The target was a DUF1318 domain-containing protein from Enterobacterales: MSTLFKAGKFRTGVAALTLMVSSSAFALTLDEAKQQGLAGETFSGYIAPVESAASRDDVKKLVKEINVARSQKYSELAQGNRMKADEVAKIAGQKLVTRAAKGEYVLGINGQWLKK

The starting binder was a nanobody: EVQLVESGGGVVQPGRSLRLSCAASGFTFDPLAMHWVRQAPGKGLEWIGNIFLLGTIYYNPSLKSLVTISRDDSTNTLYLQMNSLRAEDTAIYYCARVDLYIDSSGLDMHATESWGKGTLVTVSS

The two are predicted to dock like this:
Amino acid sequence: MSTLFKAGKFRTGVAALTLMVSSSAFALTLDEAKQQGLAGETFSGYIAPVESAASRDDVKKLVKEINVARSQKYSELAQGNRMKADEVAKIAGQKLVTRAAKGEYVLGINGQWLKK
Amino acid sequence: EVQLVESGGGVVQPGRSLRLSCAASGFTFDPLAMHWVRQAPGKGLEWIGNIFLLGTIYYNPSLKSLVTISRDDSTNTLYLQMNSLRAEDTAIYYCARVDLYIDSSGLDMHATESWGKGTLVTVSS
């Protein structure tokens, strides 16, 4: 039976992304990318580069790093809830798109970028 | 806080049908999943099935022919329809809700569980 029925198992893994990596002082952050309209949330649960920024190497690197980390978290949660990781990701995507701040871009269901 | 209240239990004769309800209240917006679980006297918990936020339903294969899970989003109510009840279906029936919490970065996330107090179903023969 799943971990759902074991008392005290509500705390899921601590594999915090905080990667032991030391960040570069000039690395693009997710907050910066969202504020500058370079990347945004999608309903899939993964971020994507906004079209005009898709060729930038710093944007590509950020998108890959965030999405790899999210994919690992989605898999961890999926195991605990009898669910495929893609289903967890879609639910997270709905929350992240809904909560995007005013001025940030999100990719709509129709495939068009929308500025919140 | 999330509160879950099961209802619809009681004494029923074998062969009859029964619909249980789980009313959700408190301020939460979109759960990851809701579950039905039962515990027969002297036994462990038995998972019945669940429904996810986006509508996918999974059942315990041993119970699939006997139960139907549904949800009314306008009233935040989860239902369990049970048919052809047998003495072995006597149990306390619980609903449980799993919520996803996720920060704005999408990197700090966890799930939490909320359980109702259960409703007793007695199938007497």

The site was largely helical. On the target, Y74, L77, V88, I91, A92 and L96 offered nonpolar surface among charged residues such as R70, E87, K95 and R99, and a loop ran from R82 to K84. Numbering is sequential along each chain rather than by an antibody scheme. All structures and outcomes here are computed predictions, plausible but untested by experiment. Each design was made from, and compared with, the best so far, called the parent sequence.

The first design was Y58→W/H110→Y. Binder Y58 had grazed target R82 and E87, and H110 had grazed target L77. The ranking hardly moved, and the parent sequence stayed. W58 lay against target R82 and K84, but the binder shifted and lost backbone hydrogen bonds from CDR3, so gains and losses may have cancelled.

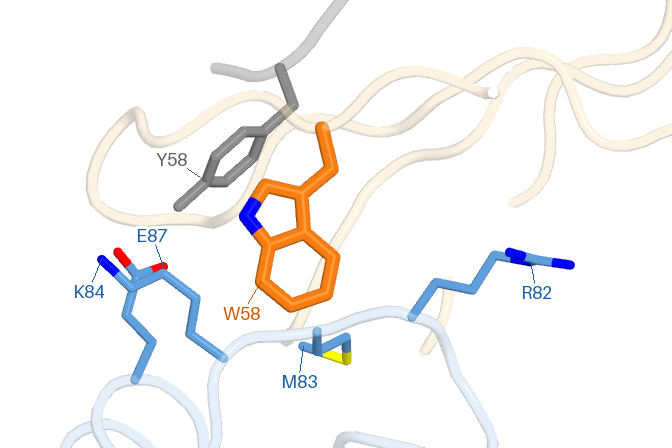
Y58→W near target R82, K84 and E87, with the old side chain gray, the new one orange and target residues blue. The close-ups each come from a single predicted structure, whose polar contacts are dashed; the text follows the consensus of the predictions, so the two can differ.

In L32→M/M109→F, the leucine had touched target N81, M83 and I91, and the methionine target K73, Y74 and L77. This design ranked better and became the parent sequence. In a shifted pose, M32 reached target V88, while F109 sat among target R70, K73, Y74 and L96. Either may have improved the nonpolar fit, since methionine bends to follow a surface and a ring can rest on the carbon stems of arginine and lysine.

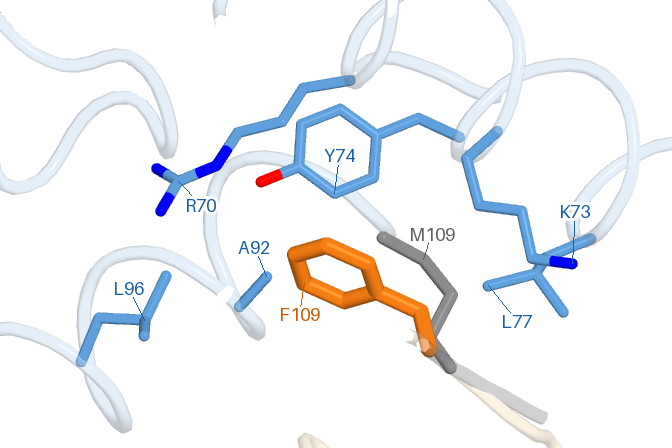
M109→F among target R70, K73, Y74 and L96.

A33→W/H35→Y changed CDR1, where A33 had met target M83 and H35 had brushed target N81 and R82. It ranked worse. W33 reached target N81, but Y35 found no lasting partner and binder M32 lost target V88. The added bulk probably disturbed neighboring contacts.

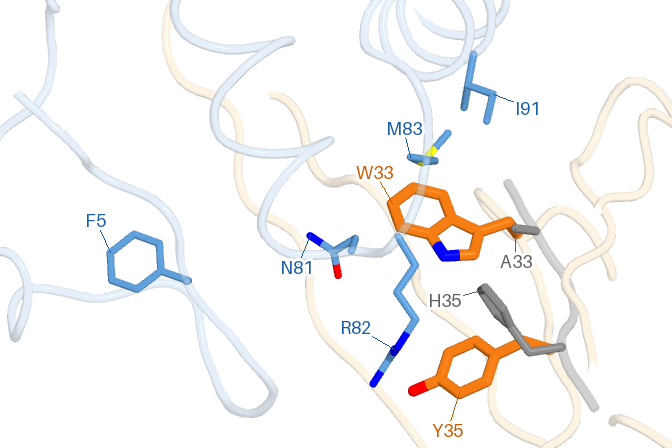
A33→W/H35→Y beside target N81, R82 and M83.

L107→Y/F109→W replaced a leucine touching target L30 and the ring lying between target R70, K73, Y74 and L96. The result ranked far worse. The binder could not be placed reliably, so crowding by the larger rings is only a guess.

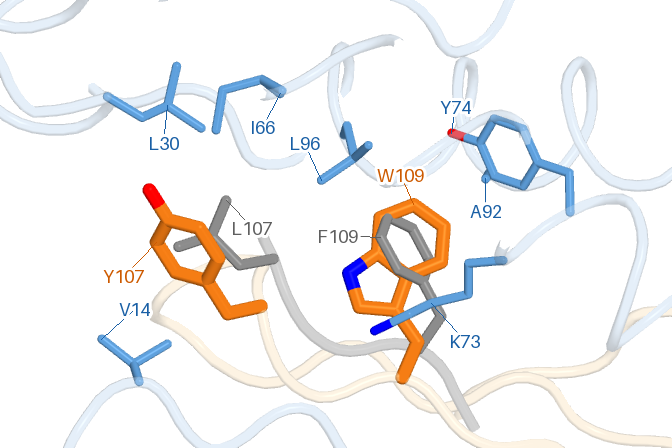
L107→Y/F109→W with target L30, K73, Y74 and L96.

Before L54→V/L100→Y, L54 had rested on target K90 and I91, and L100 on target A92 and K95. This pair ranked far worse. V54 made no steady contact, and although Y100 reached target L77 and I91, the binder moved and its M32 lost target V88 and I91. Valine may have been too short, or tyrosine too large.

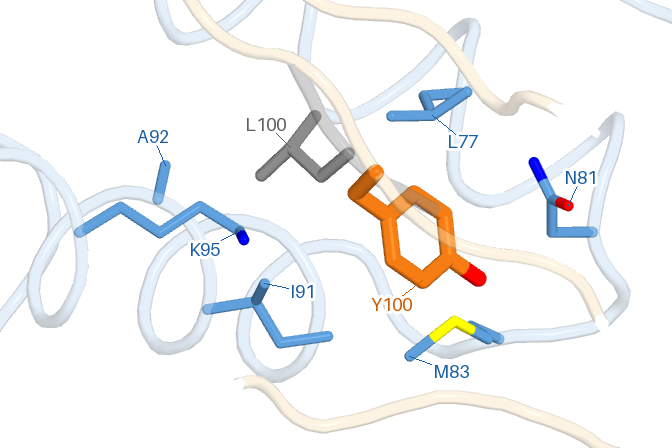
L100→Y near target L77, I91, A92 and K95.

A111→L/E113→D altered two CDR3 residues that had skimmed target N81, with A111 also near target L77. The design ranked worse. L111 engaged both, while D113 hydrogen-bonded to the backbone of target F10, outside the main site. Such outlying contacts apparently did not repay packing lost at target M83 and I91.

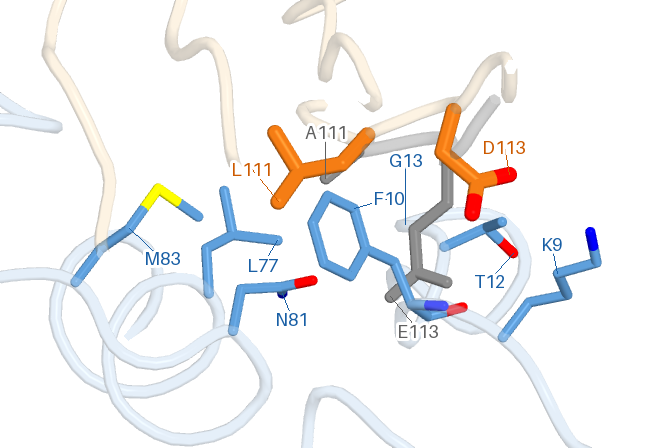
A111→L/E113→D with target F10, L77 and N81.

Next came L100→V/D103→S. L100 had contacted target A92 and K95, and D103 had made a backbone hydrogen bond to target R99. A worse ranking followed. S103 kept that bond, but V100 touched only target I91, and binder M32 lost its packing. The shorter side chain at 100 is a plausible cause, though it was not tested alone.

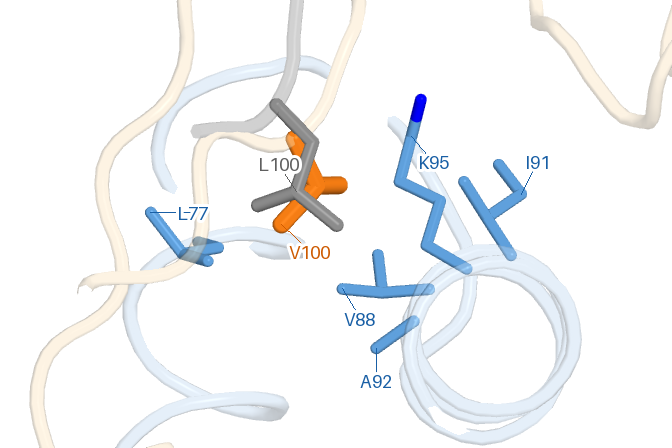
L100→V near target I91, A92 and K95.

In H35→Y/I102→Q, H35 had lightly touched target N81 and R82, while I102 had nestled against target A92, K95, L96 and R99. The design ranked far worse, and no dependable pose emerged. A polar amide probably suited the surroundings of position 102 poorly, although Y35 had also appeared in an earlier losing design.

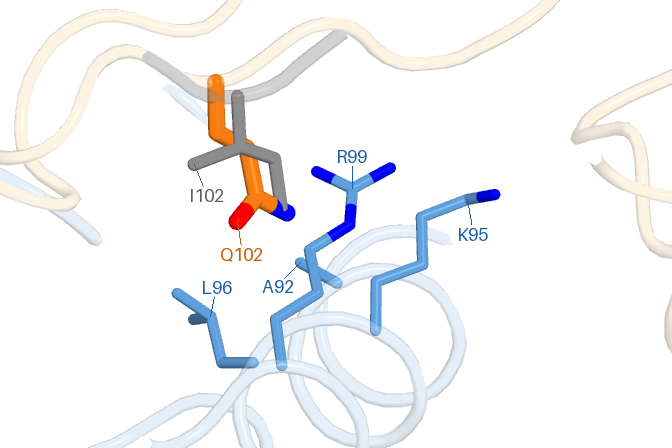
I102→Q among target A92, K95, L96 and R99.

F29→D/L54→R replaced a phenylalanine with no stable target contact and a leucine lying against target K90 and I91. It ranked better, and both mutations were carried forward. D29 formed a salt bridge with target K95, taking over from binder D30. R54 formed another with target E87, despite the like charge of target K90 nearby. Charge pairing at either position could explain the gain.

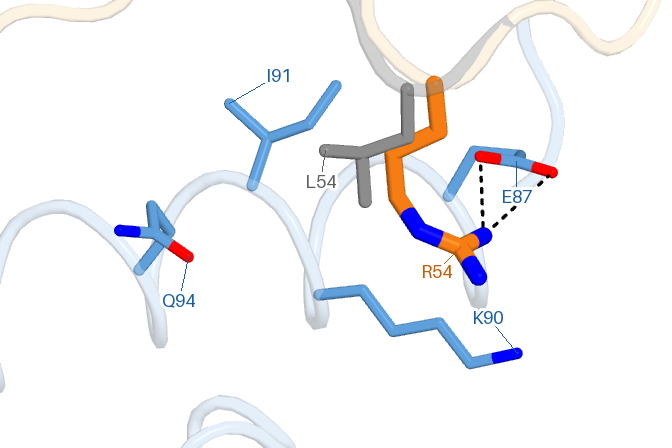
L54→R near target E87, K90 and I91.

For N50→Y/L107→I, the asparagine had hydrogen-bonded to the backbone of target R82, and the leucine had just reached target L30 and I66. The pair ranked worse. I107 settled on target L30, and Y50 bonded to the backbone of target N81, while binder H35 lost its own bond there. The large ring may have upset this polar arrangement.

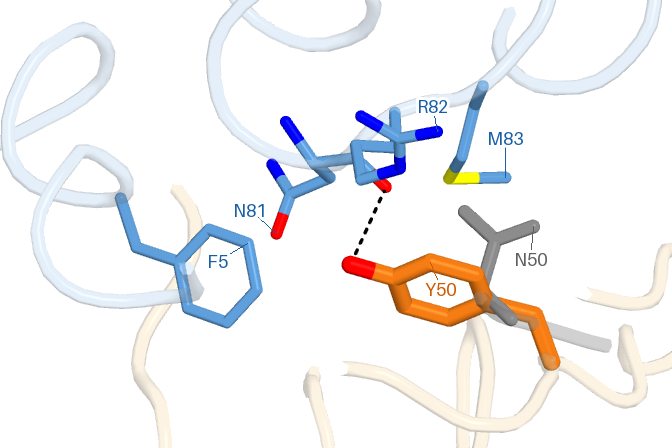
N50→Y beside target N81, R82 and M83.

F52→H/I102→M changed a ring touching target M83, K84 and E87 and an isoleucine touching target A92, K95, L96 and R99. It ranked worse than the parent sequence. H52 gained hydrogen bonds to target R82 and E87, but M102 stopped packing against target R99. New hydrogen bonds must repay the cost of shedding water, and these may have offered little net gain.

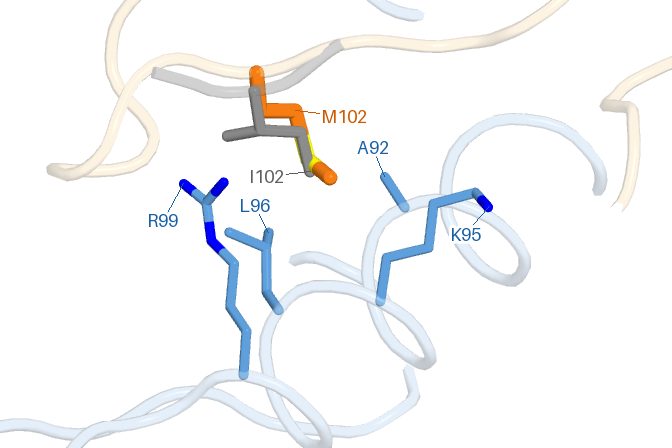
I102→M among target A92, K95, L96 and R99.

In Y58→W/S105→I, Y58 had leaned on target K84, and S105 had grazed target L30, D31 and R99. The ranking was worse. W58 spread across target R82 to K84 and I105 met target L30 and D31, while binder H35 and V98 lost contacts with the target loop. Those losses may have outweighed the added surface.

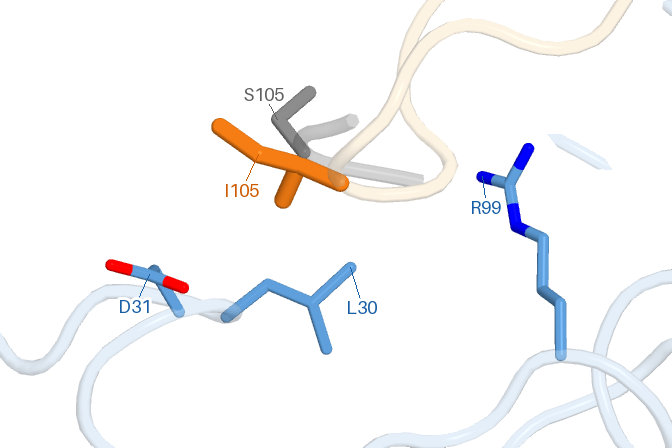
S105→I near target L30, D31 and R99.

Y58→W/S105→Y started from the same residues and contacts, and it too ranked worse. Y105 stayed peripheral, W58 again covered the target loop, and binder H35 and V98 again lost contacts. The repetition suggests that tryptophan disturbed this parent sequence, although the first design had tolerated it.

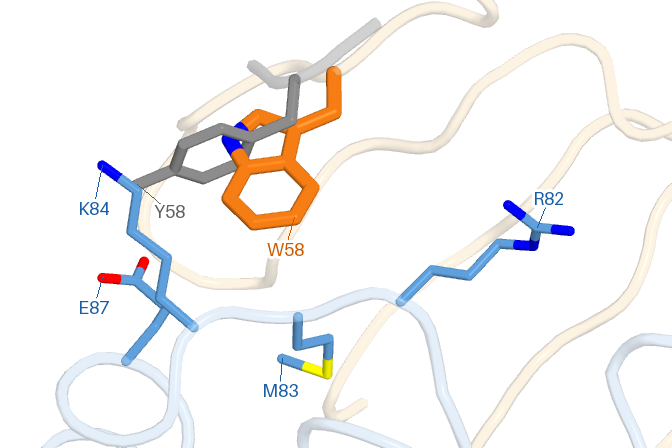
Y58→W beside target R82, M83 and K84.

F52→I/Y58→R removed two CDR2 rings, both touching target K84, with F52 also against target M83 and E87. This design ranked better and became the parent sequence. I52 kept target M83 and E87, and R58 formed a salt bridge with that glutamate despite lying near target K84. The bridge or the smaller nonpolar residue at 52 may have helped.

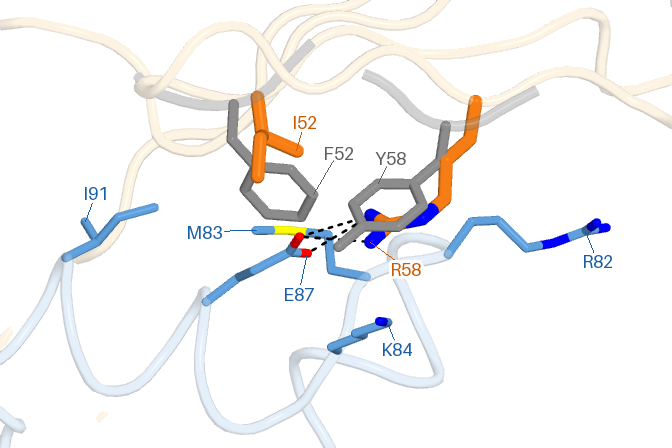
F52→I/Y58→R with target M83, K84 and E87.

Before N50→D/V98→Y, N50 had hydrogen-bonded to the backbone of target N81 and R82, and V98 had touched target N81. The mutant ranked far worse. Y98 retained that contact, whereas D50 had no steady partner. Charged aspartate cannot donate hydrogen bonds to backbone carbonyls as asparagine can, a likely cause, though tyrosine's bulk may have contributed.

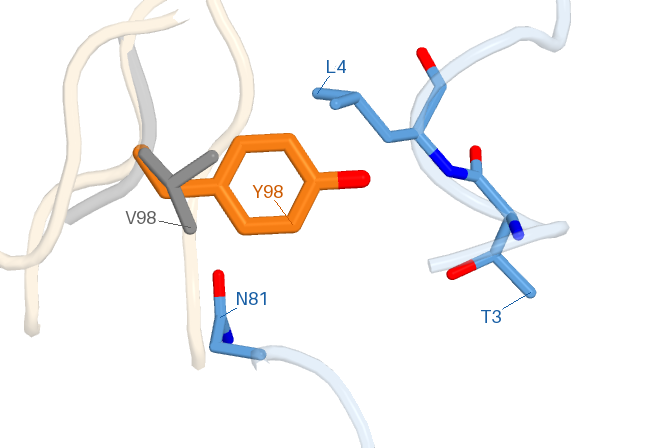
V98→Y near target T3, L4 and N81, with the old binder laid onto the new pose.

L100→E/D103→E replaced the leucine against target I91, A92 and K95 and the aspartate with a backbone bond to target R99. It ranked far worse. E100 made a salt bridge with target K95, but the pose shifted and CDR3 lost contacts with target R70 and R99. Charge pairing was apparently no substitute for the original fit.

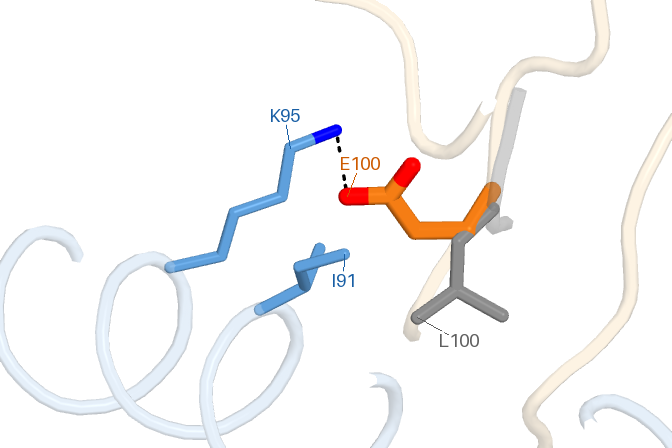
L100→E near target I91 and K95, with the old binder laid onto the new pose.

In R58→N/A111→S, R58 had paired with target E87, and A111 had brushed target L77 and N81. The design ranked about level with the parent sequence, which was kept. Both new residues made only faint contact, while binder T56 gained a hydrogen bond to target E87. That may have compensated for the lost salt bridge.

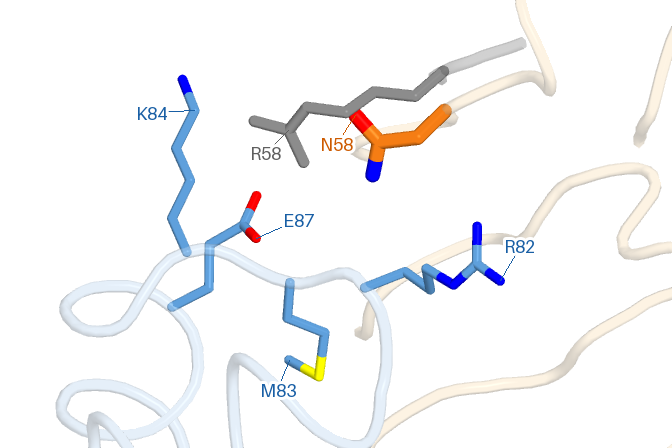
R58→N near target R82, K84 and E87.

R54→Y/F109→Y changed an arginine that by then only grazed target K90, and the ring among target R70, K73, Y74, A92 and L96. The ranking was essentially unchanged, and neither mutation was kept. Y54 lay on target K90 and I91, while Y109 held most of the old contacts and hydrogen-bonded to target R70. An added hydroxyl seemed tolerable there.

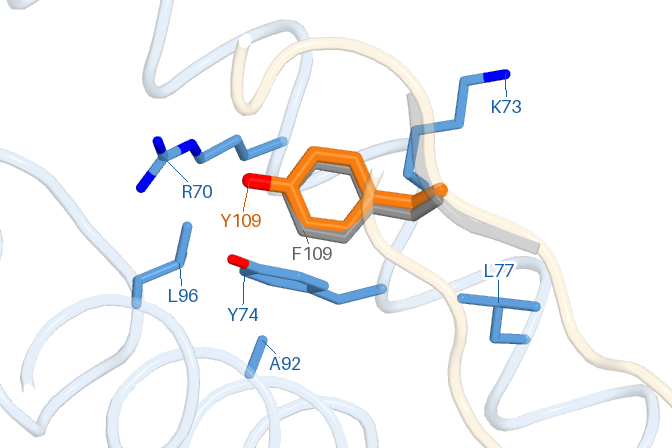
F109→Y among target R70, K73, Y74 and L96.

The best design carried F29→D/L32→M/F52→I/L54→R/Y58→R/M109→F and ranked far better than the start, with a confidently predicted interface: EVQLVESGGGVVQPGRSLRLSCAASGFTDDPMAMHWVRQAPGKGLEWIGNIILRGTIRYNPSLKSLVTISRDDSTNTLYLQMNSLRAEDTAIYYCARVDLYIDSSGLDFHATESWGKGTLVTVSS

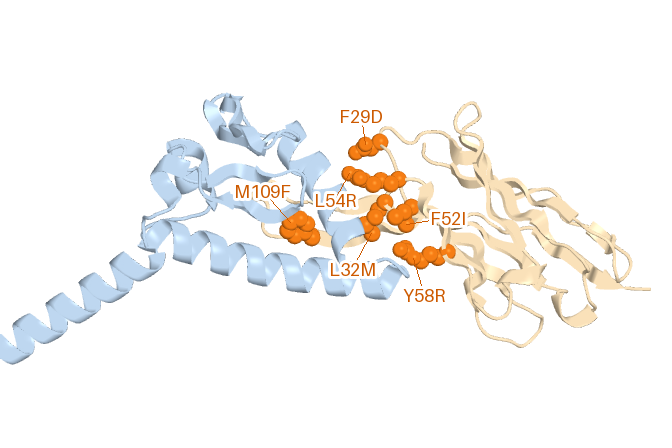
The final complex, with the target pale blue, the binder pale orange and side chains that differ from the start as orange spheres.

Against this target, the predictions favor a closely sized nonpolar core. Binder M32 covers target M83, V88 and I91, binder L100 and I102 follow the target helix from I91 to R99, and phenylalanine or tyrosine at 109 lies by target Y74 and L96. Around that core they favor a small hydrogen-bond donor at binder position 50 for the backbone of target N81 and R82, a nonpolar residue at 52, and an acid at 29 facing target K95. Target E87 can be met by arginine at binder position 58, although that pairing appears replaceable.

The predictions disfavor extra bulk at binder positions 33, 35, 50 and 98, an acid at 50, larger rings at 107 and 109 together, and the replacements tried for L100 and I102. Because mutations came in pairs, these assignments remain inferences, but new contacts seldom helped when established ones were lost to make room.